Engineer: A methionine on a helix, among leucines, alanines and glutamates, marks our site on bacterial PhnG, a subunit of alpha-D-ribose 1-methylphosphonate 5-triphosphate synthase.

The target sequence is: MTETAVTEASERLSVLARMAPERISEEAEILLPALGDIEVLQSRSGLVMLPMRDTVTGTDFHLGEVLVSEAHIRLPGGTEGYGMVTGHDLERAMAMAVIDGALAAGVDVERLIRVIAEEAARQAEDDRDTLRAIEATRVDMETF

The starting nanobody is: EVQLVESGGGLVQAGGSLRLSCVASGIDIRGALMAWYRQPPGNERDWVATIAIGIPDYADSVKGRFTVSRDNAKNTLYLQMNSLEPEDTATYYCWDNRRNIWGQGTLVTVSS

Computed backbone of the complex, before any changes:
Amino acid sequence: MTETAVTEASERLSVLARMAPERISEEAEILLPALGDIEVLQSRSGLVMLPMRDTVTGTDFHLGEVLVSEAHIRLPGGTEGYGMVTGHDLERAMAMAVIDGALAAGVDVERLIRVIAEEAARQAEDDRDTLRAIEATRVDMETF
Amino acid sequence: EVQLVESGGGLVQAGGSLRLSCVASGIDIRGALMAWYRQPPGNERDWVATIAIGIPDYADSVKGRFTVSRDNAKNTLYLQMNSLEPEDTATYYCWDNRRNIWGQGTLVTVSS
Repeated sequence: MTETAVTEASERLSVLARMAPERISEEAEILLPALGDIEVLQSRSGLVMLPMRDTVTGTDFHLGEVLVSEAHIRLPGGTEGYGMVTGHDLERAMAMAVIDGALAAGVDVERLIRVIAEEAARQAEDDRDTLRAIEATRVDMETF
Repeated sequence: EVQLVESGGGLVQAGGSLRLSCVASGIDIRGALMAWYRQPPGNERDWVATIAIGIPDYADSVKGRFTVSRDNAKNTLYLQMNSLEPEDTATYYCWDNRRNIWGQGTLVTVSS
């Protein structure tokens, strides 16, 4: 993971969604003095249904429900921040909104990009370690 | 073992002030989304204020008069209530969002 890859909003959201809960809250709290009086526009959890249509009958049905937590904030200058994560995790959604708003407002950007890039690298290494363990198991099973 | 315990309620004259405390045990409230609700006599429980990541949000009826805050070292949520009005008379409850846990409440009575 490079700093360039981390500047994409969707990649930042993916990294923040997997960051340790106490770590992302701490990073958001560090930003608060510089951001001023934040207005909360929305903070909620809700179910999002995935509709599906049977092409033979034309009947709609639901594939499943996904619980989502959202936070939407406005900074004093009018810049907005948004956070969203699957699950019941309103605290993470709010922390993500704070970080998103800070980046959009140009607050502490270089540090935040570095923190996110370091976390992305950690997550990628963990993912590779998991894949190595899975592949080692599969090889053993294939010999019989 | 997980508990929220409110205190600081009482009788106060209109225009007065009170500070409510909510002490948490069995959980760490750092970074948690926590809120104050109130239930006026004979009515439903109403949202008063929320704090998440140090960011407060308030019901319109209490903006500018009430302040929610948190002391992580004492694991305690506070509600500072100023310029109290008789309409603020209610039982005040502390709430933790993640575990959906309520305290038992503390009564605030504002006399004219």

How do they meet?

Analyst: Structures and outcomes here are all computed, with nothing measured in a lab. Numbering is sequential along each chain, without an antibody scheme.

In the binder's CDR2, Ala52, Ile53 and Ile55 gather around that target methionine, Met94, while Asp57 rests against target Val40. Target Glu91 takes a backbone hydrogen bond from Leu33 in CDR1 and a salt bridge from Arg98 in CDR3. Each trial makes its swaps in the parent, the best binder so far.

Engineer: True or false: the variant with p.Ile53Leu and p.Arg98Gly is predicted to bind less tightly than the parent.

Analyst: True, far less tightly. Binder Ile53 lies against target Ala28, Glu29, Met94 and Ala95, and binder Arg98 pairs with target Glu91, but the variant cannot be placed reliably. Either the altered branching or the lost charge could be responsible.

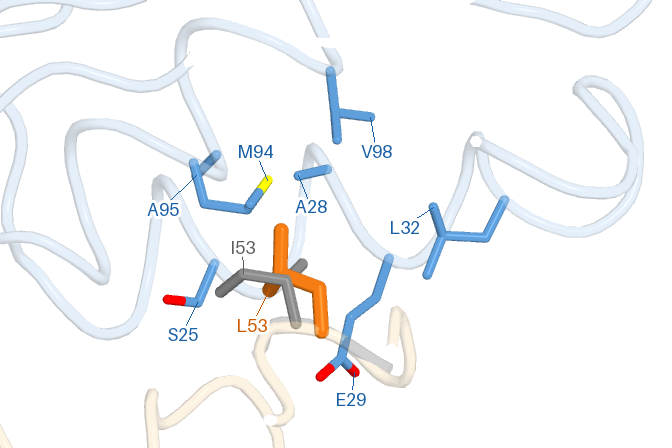
The p.Ile53Leu swap near target Ala28, Glu29, Met94 and Ala95, with the old side chain gray, the new one orange and target residues blue. The close-ups each come from a single predicted structure, whose polar contacts are dashed; the description keeps to bonds found in a majority of the models.

Engineer: Would p.Pro56Gly count as affinity-maturing?

Analyst: No, it erodes predicted affinity. This CDR2 proline only grazes target Val40, yet with glycine the docking becomes uncertain. So light a contact explains little; perhaps proline steadies the loop.

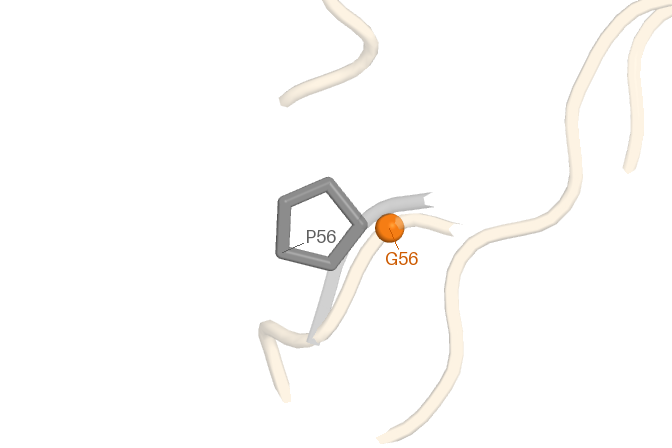
The p.Pro56Gly swap, with no target residue close enough to draw.

Engineer: Tell me whether p.Ile53Tyr leaves binding better or worse.

Analyst: Worse, by prediction. No dependable arrangement replaces isoleucine's fit against the target helices. The larger ring may be hard to seat with this parent's surrounding residues.

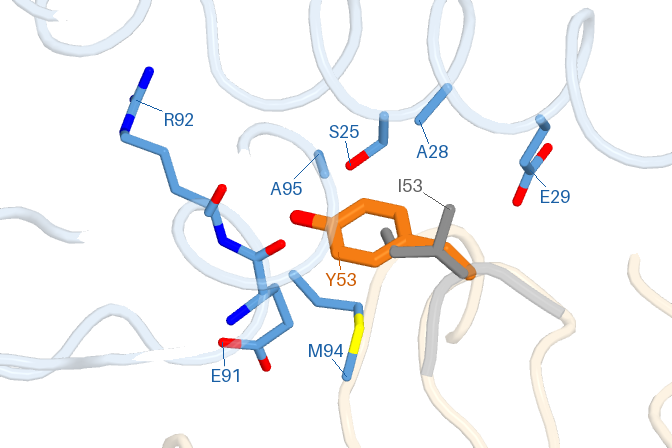
The p.Ile53Tyr variant laid onto the parent's pose, near target Ser25, Glu29, Glu91 and Met94.

Engineer: What do p.Gly54Asp and p.Ile55Thr together do to the strength of the complex?

Analyst: They greatly weaken the modelled complex and leave its geometry unresolved. In the parent, Gly54 brushes target Leu32, and Ile55 nestles against target Leu32, Ile38 and Met94. Added charge and polarity probably suit that greasy patch poorly, though the swaps cannot be judged separately.

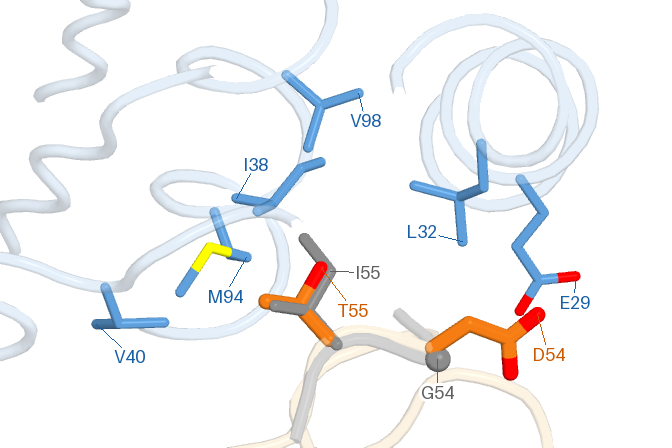
The p.Gly54Asp and p.Ile55Thr swaps on the parent's pose, near target Leu32, Ile38 and Met94.

Engineer: Is the p.Ile53Ala version a better binder than the parent?

Analyst: No, it is predicted to be far poorer, and its placement is unreliable. A methyl group presumably cannot fill the space isoleucine occupies between target Ala28 and Met94.

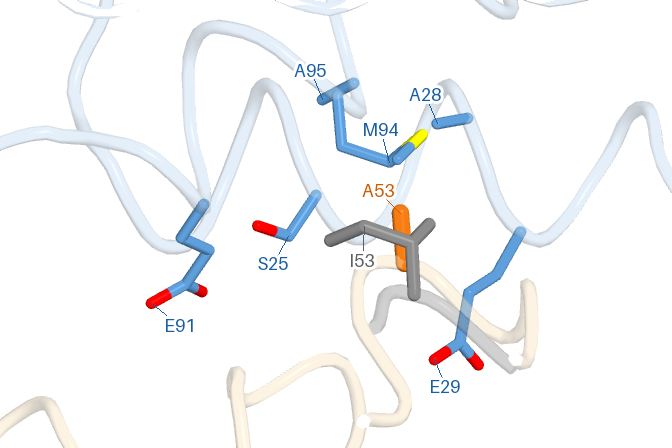
The p.Ile53Ala swap beside target Ala28, Glu29, Met94 and Ala95.

Engineer: By your best estimate, does p.Asp57Glu strengthen, weaken or preserve binding?

Analyst: It weakens it, by this prediction. Either acid leans on target Val40. Binder Arg70 gains a salt bridge and Asn72 a hydrogen bond to target Glu29, and binder Arg98 gains a bridge to target Glu22, but binder Ala52 loses its packing against target Met94. That nonpolar contact may matter more than the polar gains.

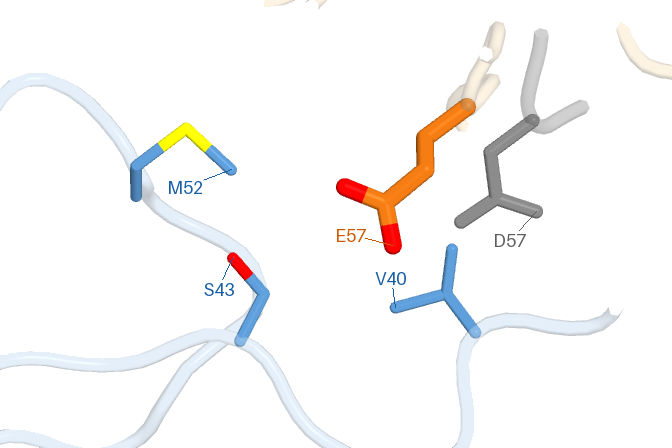
The p.Asp57Glu swap beside target Val40, Ser43 and Met52.

Engineer: True or false: p.Ile55Ala loosens binding relative to the parent.

Analyst: True, and the predicted loss is large. No trustworthy binding mode emerges, probably because alanine is too short to cover target Leu32, Ile38 and Met94 as isoleucine does.

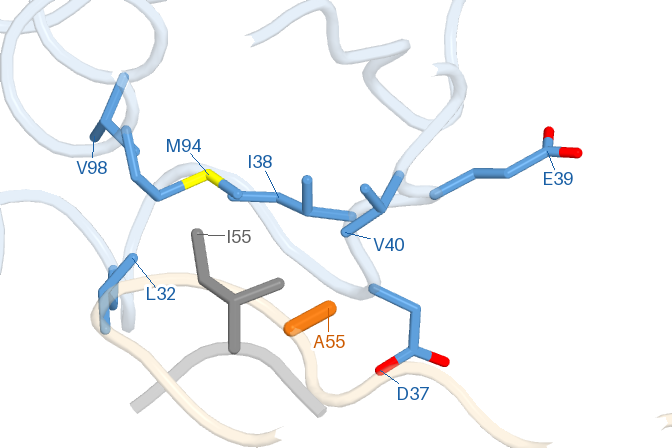
The p.Ile55Ala variant on the parent's pose, near target Leu32, Ile38 and Met94.

Engineer: Would p.Ile53Glu mature affinity?

Analyst: No, computed affinity falls sharply, and the new contacts cannot be read with confidence. Putting a carboxylate against target Ala28 and Met94 would likely cost it its water, and target Glu29 could repel it.

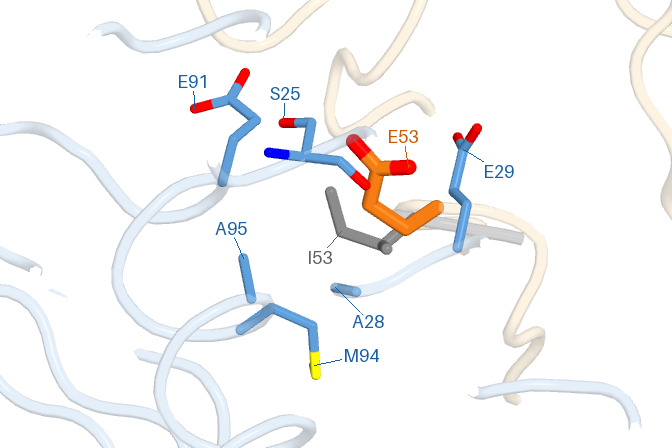
The p.Ile53Glu variant on the parent's pose, near target Glu29, Glu91 and Met94.

Engineer: Do p.Ala32Ser and p.Ile53Arg together leave binding better or worse?

Analyst: Far worse, in the prediction, with no clear docking. Binder Ala32, in CDR1, hardly reaches target Glu91, whereas binder Ile53 is well embedded. A charge in place of that isoleucine is the likelier cause, but neither swap is isolated.

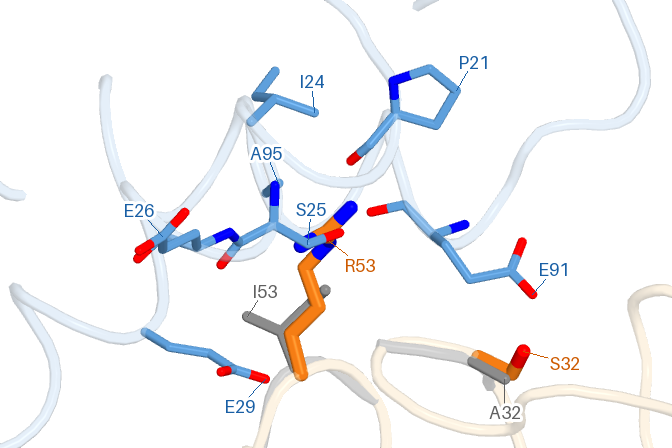
The p.Ala32Ser and p.Ile53Arg swaps on the parent's pose, near target Ser25, Glu29 and Glu91.

Engineer: What does combining p.Ile53Ser with p.Asp57Val do to the complex?

Analyst: It is expected to weaken it severely. The parent's contacts with the target helices and Val40 give way to an uncertain arrangement. Small, polar serine seems a poor substitute for isoleucine, although valine may contribute too.

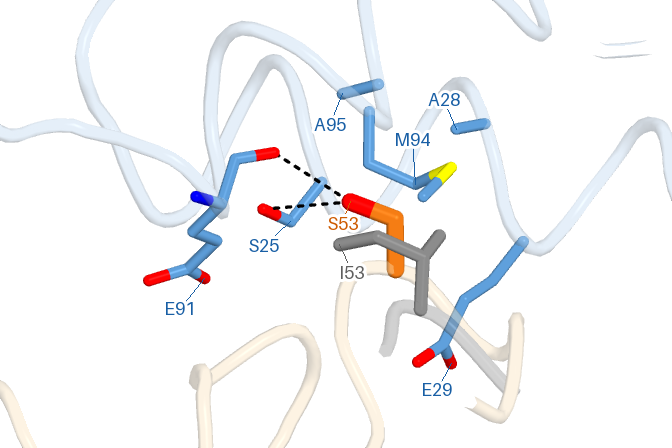
The p.Ile53Ser swap beside target Ala28, Glu29, Met94 and Ala95.

Engineer: Does p.Ile53Asn make a better binder than the parent?

Analyst: No, a much poorer one is predicted, without a credible bound position. Asparagine is near isoleucine in size, which suggests that target Ala28, Met94 and Ala95 need nonpolar surface as well as bulk. The starting design remains the parent.

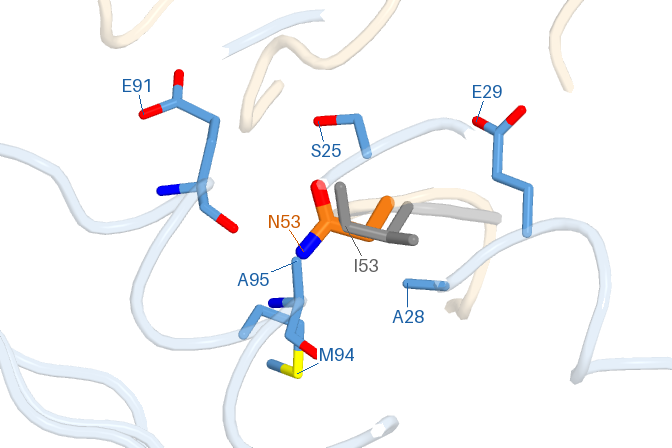
The p.Ile53Asn variant on the parent's pose, near target Ala28, Met94 and Ala95.

Engineer: Would you estimate that p.Ala32Arg strengthens, weakens or preserves binding?

Analyst: It strengthens predicted binding. Arginine lies against target Glu91, which alanine only skims. Binder Gly31 also gains a backbone hydrogen bond to target Ser25, and binder Arg70 a salt bridge to target Glu29. A long, positive side chain plausibly suits this acidic surface, though Arg32 itself shows no salt bridge. The swap is carried forward.

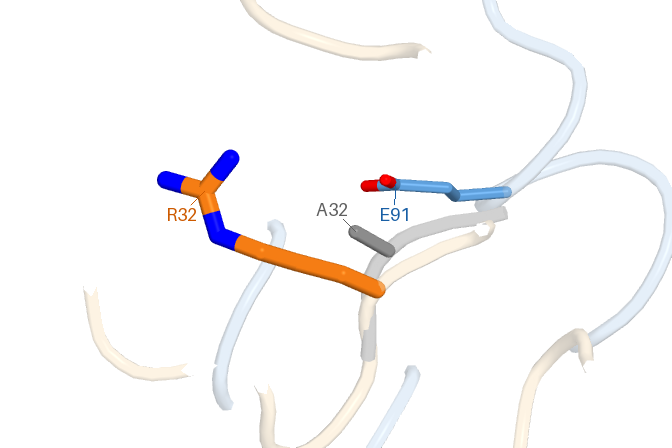
The p.Ala32Arg swap beside target Glu91.

Engineer: True or false: the p.Arg98Tyr variant binds less tightly than this new parent.

Analyst: True, as modelled. The salt bridge to target Glu91 becomes a glancing touch, and binder Gly31 loses its backbone hydrogen bonds to target Ser25 and Glu29. The charge pair may help hold the neighbouring loop in place, so Arg98 stays.

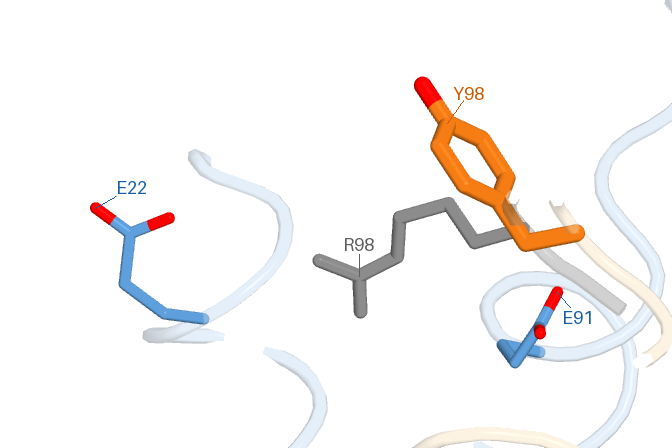
The p.Arg98Tyr swap beside target Glu22 and Glu91.

Engineer: Is p.Gly54Met an affinity-maturing swap?

Analyst: No, expected affinity drops. Methionine settles against target Glu29 and Leu32, which glycine scarcely meets, and binder Asn97 gains a hydrogen bond to target His88. However, binder Gly31 loses its backbone bonds to target Ser25 and Glu29, and binder Ile53 leaves that serine. The long side chain may nudge the loops out of position.

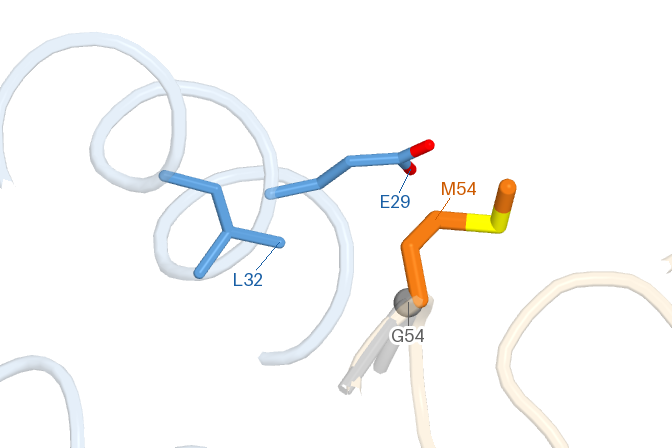
The p.Gly54Met swap beside target Glu29 and Leu32.

Engineer: Tell me whether p.Ala52Val with p.Ile53Tyr leaves binding better or worse.

Analyst: Better, by prediction, and both enter the parent. Valine presses on target Met94, which alanine by now only brushes. Tyrosine keeps isoleucine's contacts, extends to target Glu91, and hydrogen-bonds to that residue's backbone and to target Ser25. Binder Asn97 gains a hydrogen bond to target His88, while binder Gly31 loses its bond to Ser25.

Tyrosine alone fares worse in the starting design, so context appears to matter. Val52, Arg32 or both may help seat the ring, and neither new swap can take sole credit.

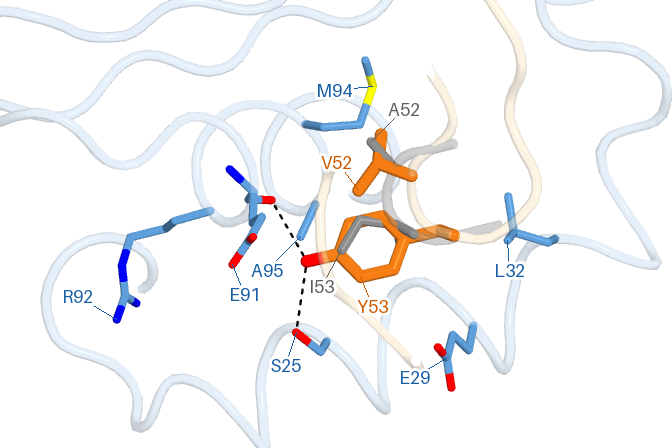
The p.Ala52Val and p.Ile53Tyr swaps beside target Ser25, Glu29, Glu91 and Met94.

Engineer: What does p.Asp28Thr do to the strength of the complex?

Analyst: Nothing notable is predicted. Neither residue at this CDR1 position keeps a steady contact with the target. Binder Asn97 adds packing against target His88 without evident benefit, and the parent keeps Asp28.

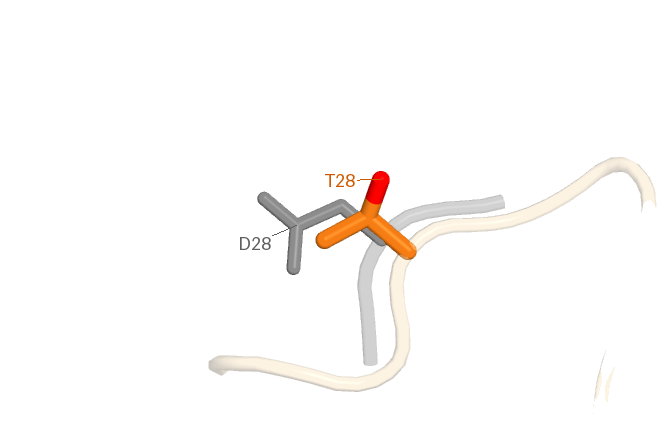
The p.Asp28Thr swap, with no target residue near enough to draw.

Engineer: Is the p.Gly54Thr version a better binder than the parent?

Analyst: Yes, it is predicted to be better and becomes the parent. Glycine has no lasting contact here, whereas threonine lightly meets target Leu32, and binder Tyr53 now rests on that leucine too. A compact, uncharged side chain may adjust the loop more gently than methionine or aspartate, though those trials use different parents.

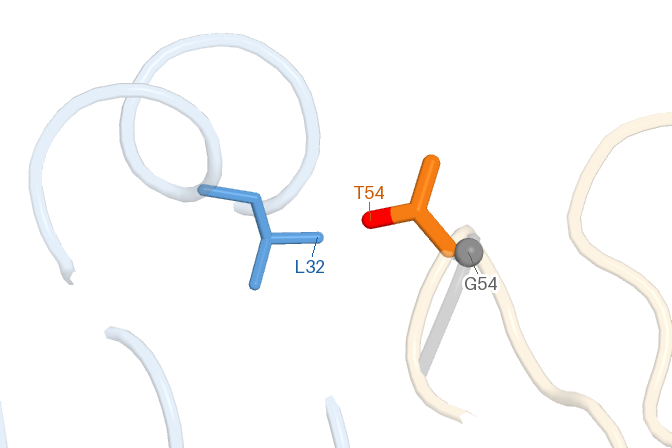
The p.Gly54Thr swap beside target Leu32.

Engineer: What is your estimate for p.Val52Thr: is binding strengthened, weakened or preserved?

Analyst: Preserved, by this prediction. Threonine contacts target Glu91 and Met94 just as valine does, and binder Arg30 gains contact with target Glu29. The similar branched shape probably suffices. The parent keeps Val52.

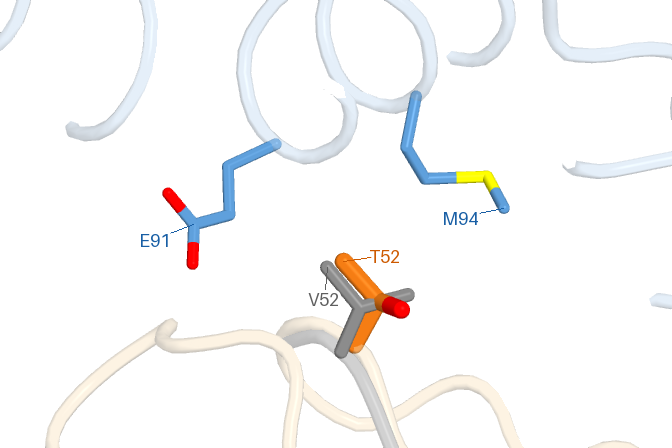
The p.Val52Thr swap beside target Glu91 and Met94.

Engineer: Which design comes out best overall?

Analyst: The one carrying p.Ala32Arg, p.Ala52Val, p.Ile53Tyr and p.Gly54Thr. It is predicted to bind far better than the start, with a confidently modelled interface.

Its sequence is: EVQLVESGGGLVQAGGSLRLSCVASGIDIRGRLMAWYRQPPGNERDWVATIVYTIPDYADSVKGRFTVSRDNAKNTLYLQMNSLEPEDTATYYCWDNRRNIWGQGTLVTVSS

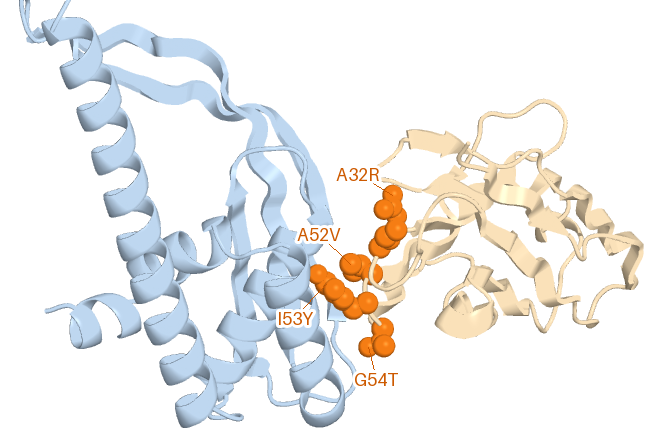
The whole final complex, with the target pale blue, the binder pale orange and side chains that differ from the start as orange spheres.

Engineer: What does this target want from a binder?

Analyst: The predictions favor a largely nonpolar CDR2 around target Met94 and Leu32. That means valine or threonine at binder position 52, compact threonine at 54, and isoleucine at 55 reaching target Ile38. Position 53 needs substantial nonpolar surface: isoleucine in the starting context, or, alongside Val52 and Arg32, a tyrosine that also hydrogen-bonds to target Ser25 and the Glu91 backbone.

Around target Glu91, they favor arginines at binder positions 32 and 98. Binder Leu33 supplies a backbone hydrogen bond there and covers target Leu90, while binder Asn97 bonds to target His88 and binder Asp57 meets target Val40.

They disfavor small, charged or short polar residues at binder position 53, shrinking Ile55, replacing Pro56 with glycine, lengthening Asp57, and trading Arg98 for tyrosine. Extra contacts, like those of methionine at 54, appear not to pay when they disturb the fit of the surrounding loops.